The binder covers a patch of β-strands and adjoining loops on a head-tail joining protein from Rhodomicrobium. This surface mixes aliphatic side chains with threonines and a few charged residues, offering both nonpolar packing and hydrogen bonds.

Target sequence: MWKGLLDDMTAAVRDTFGQAVTYTRAATGEVFDIVAPFDPAYASVEAGGSIPVTITRPVLDIRIADIGGHEPEQDDTALIGERLYRVIDAEASSSGMIKAHLRKV

Starting nanobody (VHH): QVQLQESGGGLVQPGGSLRLSCAASGRTSSIIMNSWFRQAPGKEREFVAVAYSIDDYTFYADSVQGRFTVSRDDAKNTVYLQMNSLKPEDTAVYYCAIKLAGSIRRPNYYWGQGTQVTVSA

Predicted starting complex, target first:
């Protein structure tokens, strides 16, 4: 029951706050037209020697079911608006959701 | 409605070259993405190449990297696959797919019917 509710809430958040994305798997060329939350300036902290550094990177919060049931992989592409991005890393977000860290192509 | 017509396939000797064409006709708009796939007898369809019009970003399957090149002619709504240094393992039916510009609520992605490429001595 709680998993079903979580799935419903995840879909509702995606539909309400997401952007249209054309997602393409680099390994298979398979294309998925999805709607997913996109943060073009997601802030994170990286250690750089003894002084932490805050950096920003685009992040796309993807429901795994929307891209064929497999996690985002490095070099997959995401076309968002008129900008093309490449997946450089993936990070767990919530049940069934993965944050794909992107870099502009 | 949009129709894709592949052409340029045929029989060629190993080491030879072919250029495949994929022409879009009907109610067309700007091509924003095109891809090529191939399927050999008894095998799964496999990815060959993807090209985005924006940023001119292209990527290829490892098996064809350095030998195949995608290009397009926007005035003719046509995309091309230049295949050089062909090998017998490139023998397959080649399929073109094109994504056209449109509403974000109605993506326009179309497939061709395929063209045969045969590479044999």
């Amino acid at each position: 029951m709680w998993k079903g509710l979580l799935d419903d809430m995840t879909a509702a958040v995606r539909d309400t706050f997401g952007q249209a994305v054309t997602y393409t798997r680099a390994a298979t060329g398979e294309v998925f037209d999805i709607v997913a939350p996109f943060d073009p300036a997601y802030a994170s902290v990286e250690a750089g020697g003894s002084i932490p550094v805050t950096i920003t990177r685009p992040v796309l919060d993807i429901r795994i079911a929307d891209i064929g049931g497999h996690e985002p992989e490095q070099d997959d592409t995401a076309l968002i608006g008129e900008r093309l991005y490449r997946v450089i890393d993936a990070e767990a977000s919530s049940s069934g959701m993965i944050k794909a860290h992107l870099r502009k192509v | 409605q949009v129709q894709l017509q592949e052409s340029g396939g045929g029989l060629v000797q190993p080491g030879g070259s072919l250029r495949l064409s994929c022409a879009a006709s009907g109610r067309t708009s700007s091509i924003i993405m095109n891809s090529w796939f191939r399927q050999a007898p008894g095998k799964e369809r496999e990815f060959v190449a993807v090209a985005y019009s924006i940023d001119d970003y292209t990527f290829y399957a490892d098996s064809v990297q350095g030998r195949f090149t995608v290009s397009r002619d926007d005035a003719k709504n046509t995309v091309y696959l230049q295949m050089n240094s062909l090998k017998p393992e490139d023998t397959a039916v080649y399929y073109c797919a094109i994504k056209l510009a449109g509403s974000i609520r109605r993506p326009n992605y179309y497939w061709g019917q395929g063209t045969q490429v045969t590479v044999s001595a």

All structures and effects on binding described here are computed, not measured. Numbering runs sequentially along each chain, without an antibody scheme, and residues belong to the binder unless assigned to the target.

In the starting design, Tyr52 of CDR2 hydrogen-bonds to target Thr24 and Thr77, while Tyr57 lies against target Thr77, Leu84 and Val105. Lys99 of CDR3 forms a salt bridge with target Asp33, and framework Phe37 and Phe47 meet the target loop around Gly29. Each mutant is built from and compared with the baseline, the best design up to that point.

## Mutant 1

With N34T and A101R, the binder is predicted to outperform the starting design. Neither position 34 in CDR1 nor position 101 in CDR3 touches the target consistently, before or after. Elsewhere, Phe47 gains target Ala27 and Phe37 loses target Gly29, an exchange that does not explain the improvement. Both substitutions enter the baseline.

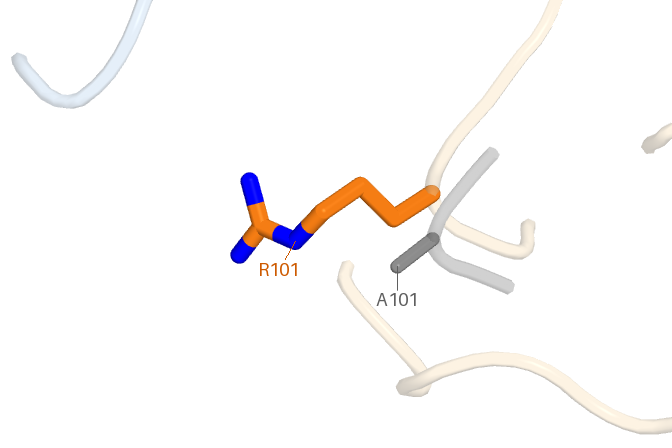
A101R, with the old side chain gray and the new one orange; target residues, blue in close-ups, are too distant to appear here. Here and below, any dashes link polar atoms that lie close in one sampled model; the text goes by what most predictions agree on, which may be fewer bonds.

## Mutant 2

With I32V and G102F, the binder is expected to grip the target less well. In CDR1, Val32 settles against target Leu79, which isoleucine only grazes. In CDR3, Phe102 reaches target Ala20 and Asp33, where glycine has no lasting contact. Other contacts also form, but Tyr52 loses target Leu79, Tyr57 loses target Thr77 and Phe47 loses target Ala27. Added packing need not bring a net gain, and the baseline stands.

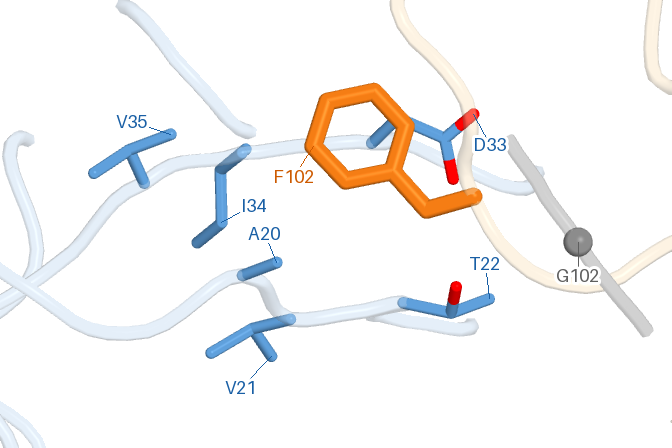
G102F, superposed beside target Ala20, Asp33 and Val35.

## Mutant 3

Predicted binding under Y57N, F59Y and I104Y is severely impaired. In the baseline, Tyr57 covers target Thr77, Leu84 and Val105, its CDR2 neighbor Phe59 meets target Ala26, and Ile104 of CDR3 meets target Ala20. The mutant cannot be placed reliably on the target. Exchanging a broad ring for small, polar asparagine is a plausible cause, although either new tyrosine could contribute. None is kept.

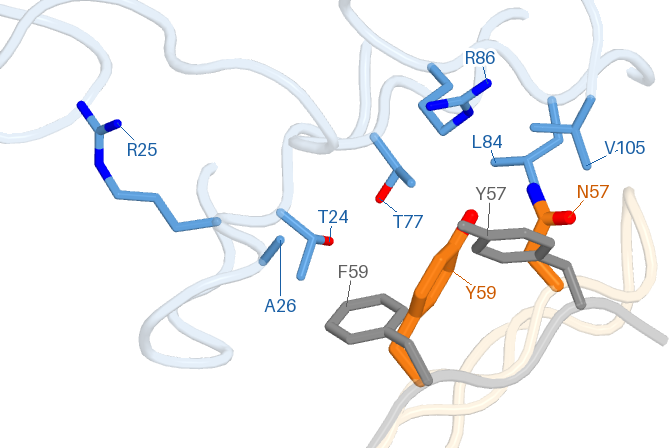
F59Y and Y57N, superposed near target Ala26, Thr77, Leu84 and Val105.

## Mutant 4

Next to the baseline, the Y57L and N108W mutant is predicted to bind far worse. No dependable complex emerges, and both are dropped. Leucine is nonpolar but may lack the reach and flat face with which Tyr57 spans its patch. Tryptophan also adds considerable bulk in CDR3, where Asn108 only brushes target Asp33.

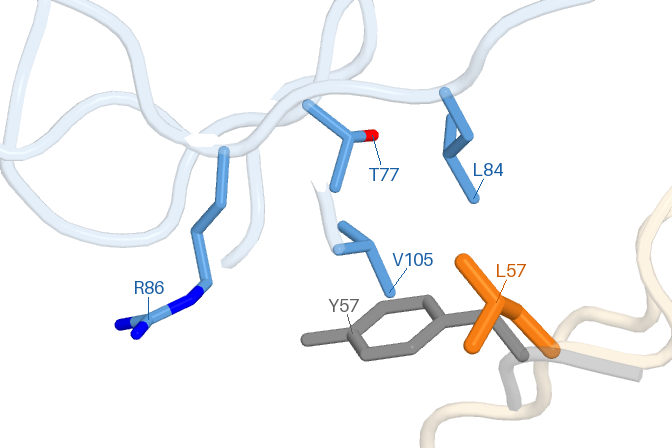
Y57L, superposed near target Thr77, Leu84 and Val105.

## Mutant 5

M33L and I54V together amount to a predicted upgrade to binding. Leu33 in CDR1 retains methionine's contact with target Val31 using a less flexible side chain. In CDR2, Ile54 rests on target Glu82 and Leu84, whereas the smaller Val54 rests on target Leu79. Either change could improve the nonpolar fit, although Phe47 loses target Ala27. Both are carried forward.

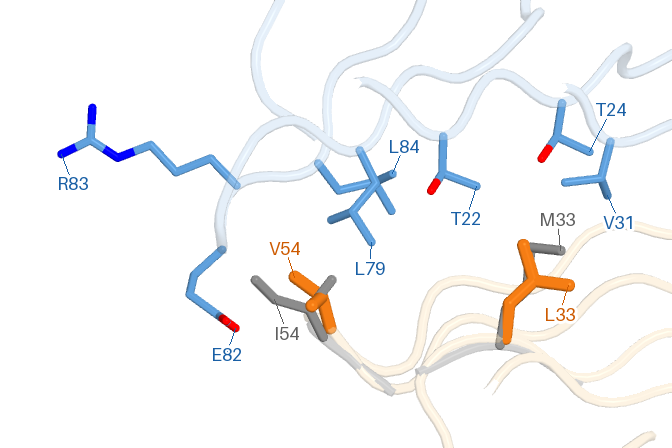
I54V and M33L with target Val31, Leu79, Glu82 and Leu84.

## Mutant 6

For L33V and Y57F, computed affinity falls sharply. The shorter Val33 only skims target Thr22 and Val31, giving up leucine's firmer contact with the latter. Phe57 keeps target Leu84 and Val105 but trades target Thr77 for Arg86. The tyrosine hydroxyl may help seat the ring, or position 33 may need leucine's length; this pair cannot distinguish the two. Neither is retained.

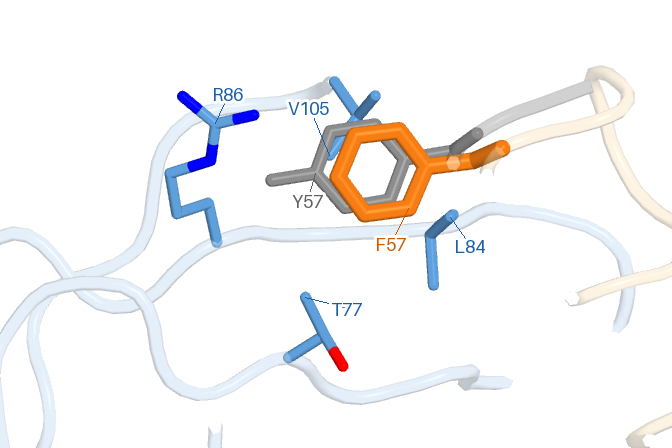
Y57F with target Thr77, Leu84, Arg86 and Val105.

## Mutant 7

Carrying S35G and Y57W, the binder is predicted to underperform the baseline by a wide margin. Its position on the target is unresolved. Tryptophan is aromatic but may be too large for the Tyr57 site, while glycine removes a light contact between Ser35 and target Val31 and could loosen CDR1. The baseline is unchanged.

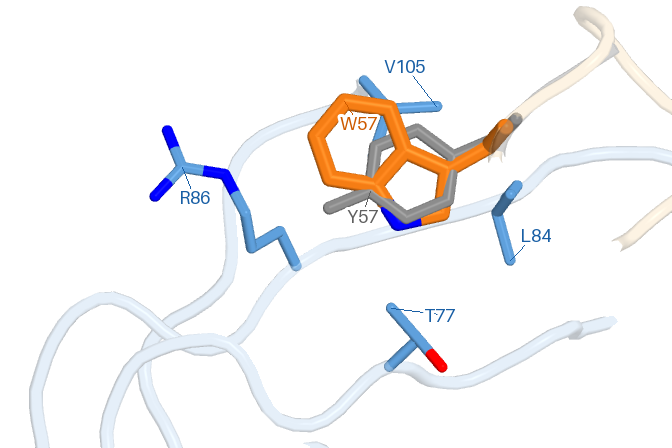
Y57W, superposed near target Thr77, Leu84 and Val105.

## Mutant 8

With I32V and G102F, now on the baseline containing Leu33 and Val54, the modelled grip is about the same. Val32 again engages target Leu79, and Phe102 covers target Ala20, Asp33 and Val35. Lys99 gains target Val31, but Tyr109 loses it, while Val50 and Tyr52 lose target Thr24 and Leu79, respectively. Gains and losses may cancel, and the pair is not adopted. The contrast with mutant 2 suggests that its effect depends on the surrounding sequence.

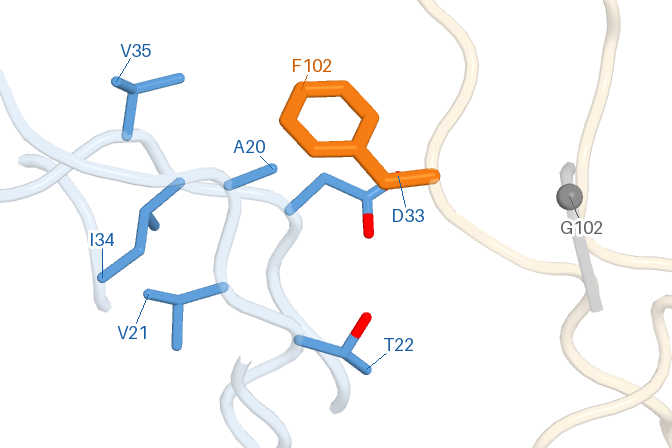
G102F, superposed beside target Ala20, Asp33 and Val35.

## Mutant 9

Predicted binding under G102F, S103Q and R106G is improved. None of these CDR3 positions has a persistent contact in the baseline. Phe102 now lies across target Ala20, Val21, Asp33 and Ile34, and Gln103 makes a backbone hydrogen bond to target Asp33, while Gly106 stays off the target. Ile32, Phe37 and Lys99 gain contacts as Val50, Tyr52 and Tyr57 lose some. Since Phe102 brings no gain alongside I32V, its new neighbors may help position it or may contribute on their own. All three join the baseline.

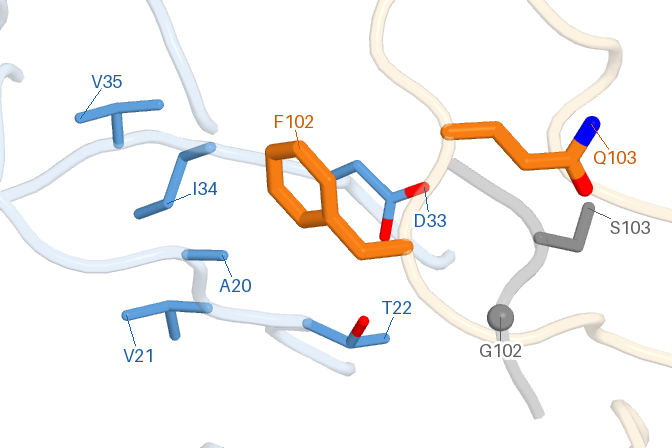
G102F and S103Q, superposed beside target Ala20, Val21, Asp33 and Ile34.

## Mutant 10

Relative to the baseline, the V54H and F102I mutant is expected to bind much more weakly. No trustworthy arrangement is obtained. Branched isoleucine may not cover the target strands as the flat Phe102 ring does, and histidine brings bulk and polarity where Val54 lightly touches target Leu79, Glu82 and Leu84. Both are discarded.

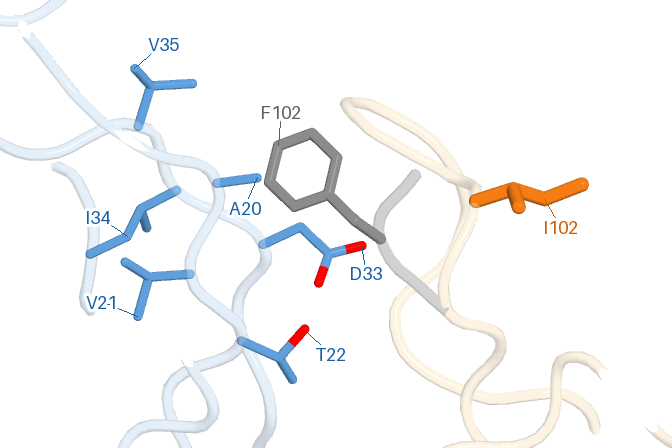
F102I, superposed near target Ala20, Val21, Asp33 and Ile34.

## Mutant 11

S53V and I104L can be regarded as an upgrade to modelled binding. Position 53 in CDR2 makes no stable contact as either residue. Leu104 just reaches target Asp33, Ile34 and Val35, whereas Ile104 in this baseline is disengaged. Tyr57 regains target Thr77 and Phe59 adds target Thr24, so the benefit may come indirectly, through better seating of CDR2. Both are kept.

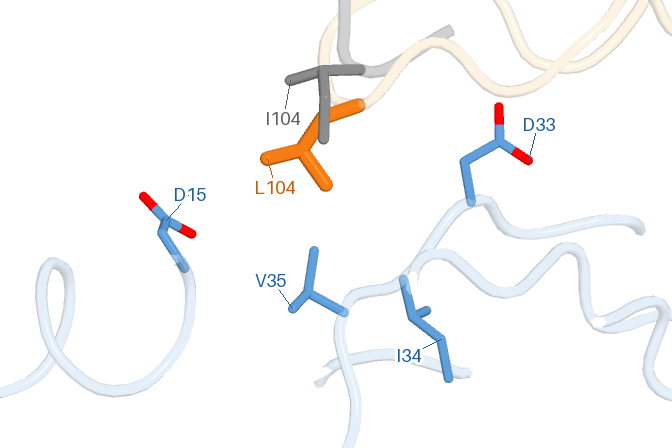
I104L with target Asp33, Ile34 and Val35.

## Mutant 12

For Y52D and Y109S, predicted affinity is greatly reduced. In the baseline, Tyr52 hydrogen-bonds to target Thr24 and Thr77 and leans on target Leu84. Tyr109 in CDR3 bonds to the backbone of target Gly29 and covers target Val31. The mutant has no well-defined binding mode, probably because short polar side chains cannot supply the same reach and packing. Neither advances.

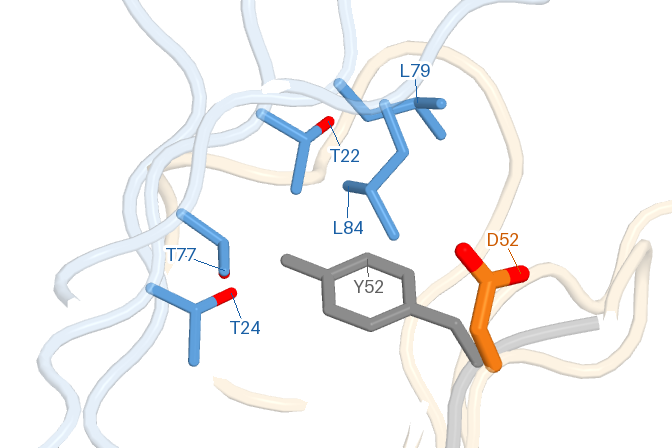
Y52D, superposed near target Thr24, Thr77 and Leu84.

## Mutant 13

The binder bearing I32L, N108D and Y109S is predicted to underperform the baseline. Leu32 preserves the contacts with target Thr22 and Leu79. Asp108 gives up asparagine's packing on target Val31 and its hydrogen bond to that residue's backbone, and places a negative charge near target Asp33. Ser109 loses the tyrosine's contacts, and Leu33, Phe37 and Lys99 also shed packing. Charge repulsion and lost hydrogen bonds are likely contributors. The baseline stands.

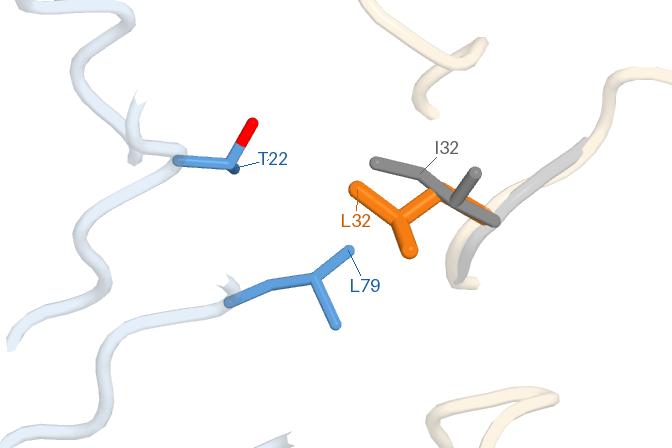
I32L, superposed beside target Thr22 and Leu79.

## Mutant 14

With V54W and F59E, the computed grip on the target is far weaker. The binder adopts a different pose: Trp54 meets target Gln74 and Ile88 and hydrogen-bonds to target Asp75, replacing valine's contact with target Leu79. Glu59 retains none of phenylalanine's packing against target Thr24 and Ala26. The original fit may not accommodate the added bulk, the charge or both. Neither is kept.

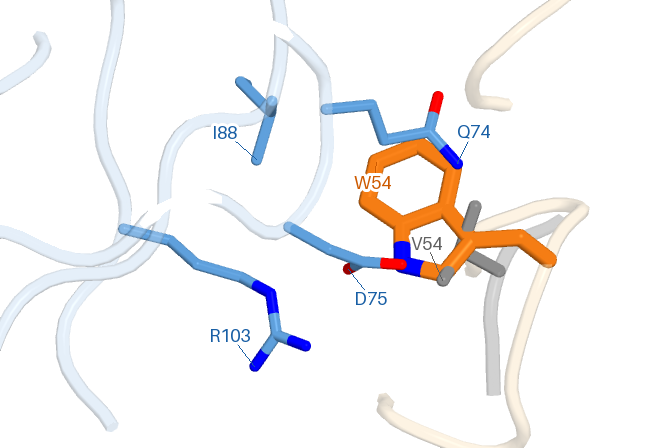
V54W, superposed beside target Gln74, Asp75 and Ile88.

## Mutant 15

Modelled binding under L33Y and Y52L is heavily impaired. No reliable complex is available to inspect. Leucine cannot make the Tyr52 side-chain hydrogen bonds to the target threonines, and tyrosine at position 33 may crowd target Val31. Both are dropped.

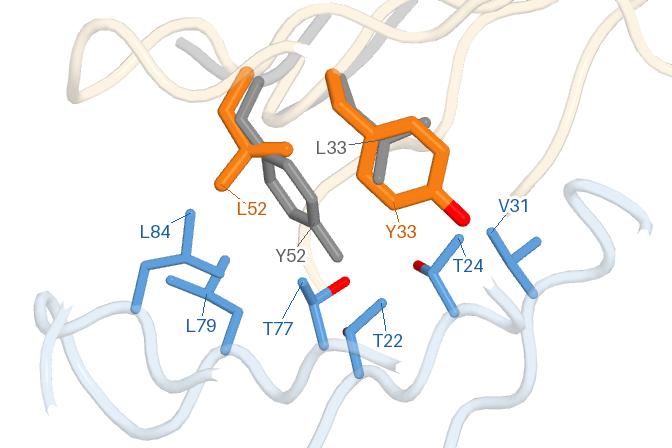
Y52L and L33Y, superposed near target Thr24, Val31 and Thr77.

## Mutant 16

Compared with the baseline, the L33P, V54F and K99S mutant is predicted to bind far worse. Its placement is uncertain, and each substitution offers a possible cause. Proline may distort CDR1 beside target Val31, phenylalanine may overfill the space at target Leu79, and serine cannot form the Lys99 salt bridge to target Asp33. None is retained.

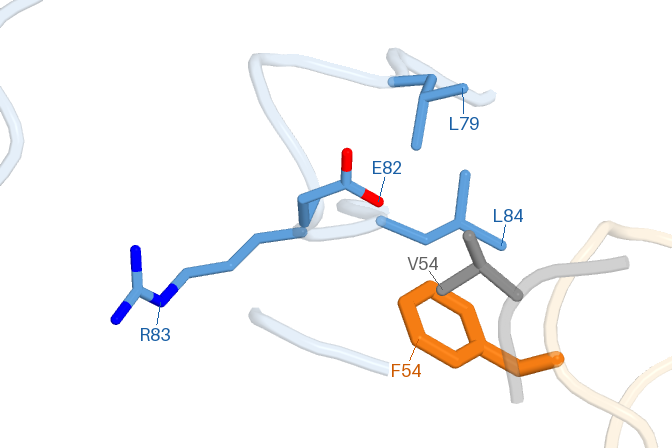
V54F, superposed near target Leu79, Glu82 and Leu84.

## Final design and interface preferences

The best design is mutant 11, which is predicted to bind far better than the starting nanobody and has a confidently modelled interface. It carries M33L, N34T, S53V, I54V, A101R, G102F, S103Q, I104L and R106G.

Final sequence: QVQLQESGGGLVQPGGSLRLSCAASGRTSSIILTSWFRQAPGKEREFVAVAYVVDDYTFYADSVQGRFTVSRDDAKNTVYLQMNSLKPEDTAVYYCAIKLRFQLRGPNYYWGQGTQVTVSA

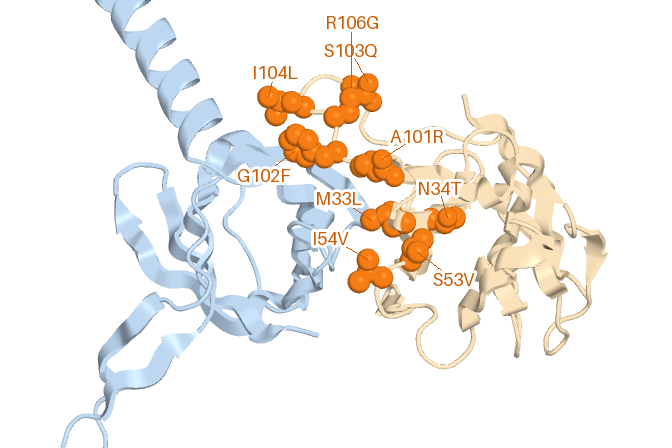
The final complex, with the target pale blue, the binder pale orange and side chains that differ from the start as orange spheres.

Because substitutions are always tested in groups, preferences at single positions are inferences. The predictions favor tyrosine at binder positions 52 and 57, the first bonding to target Thr24 and Thr77 and the second spanning target Thr77, Leu84 and Val105. Phe37, Phe47 and Phe59 supply aromatic packing around the target loop from Ala26 to Gly29. Moderately sized aliphatic residues (Ile32, Leu33 and Val54) suit the surface around target Val31 and Leu79.

In CDR3, the predictions favor a positive Lys99 opposite target Asp33, and a flat Phe102 across the strands when accompanied by Gln103 and Gly106. Asn108 and Tyr109 provide hydrogen bonds to the target backbone. The predictions disfavor combinations that replace Tyr52 or Tyr57 (the latter even with another aromatic residue), put a bulky ring at position 54, shorten Lys99 or Tyr109, or introduce acidic residues at positions 52, 59 or 108.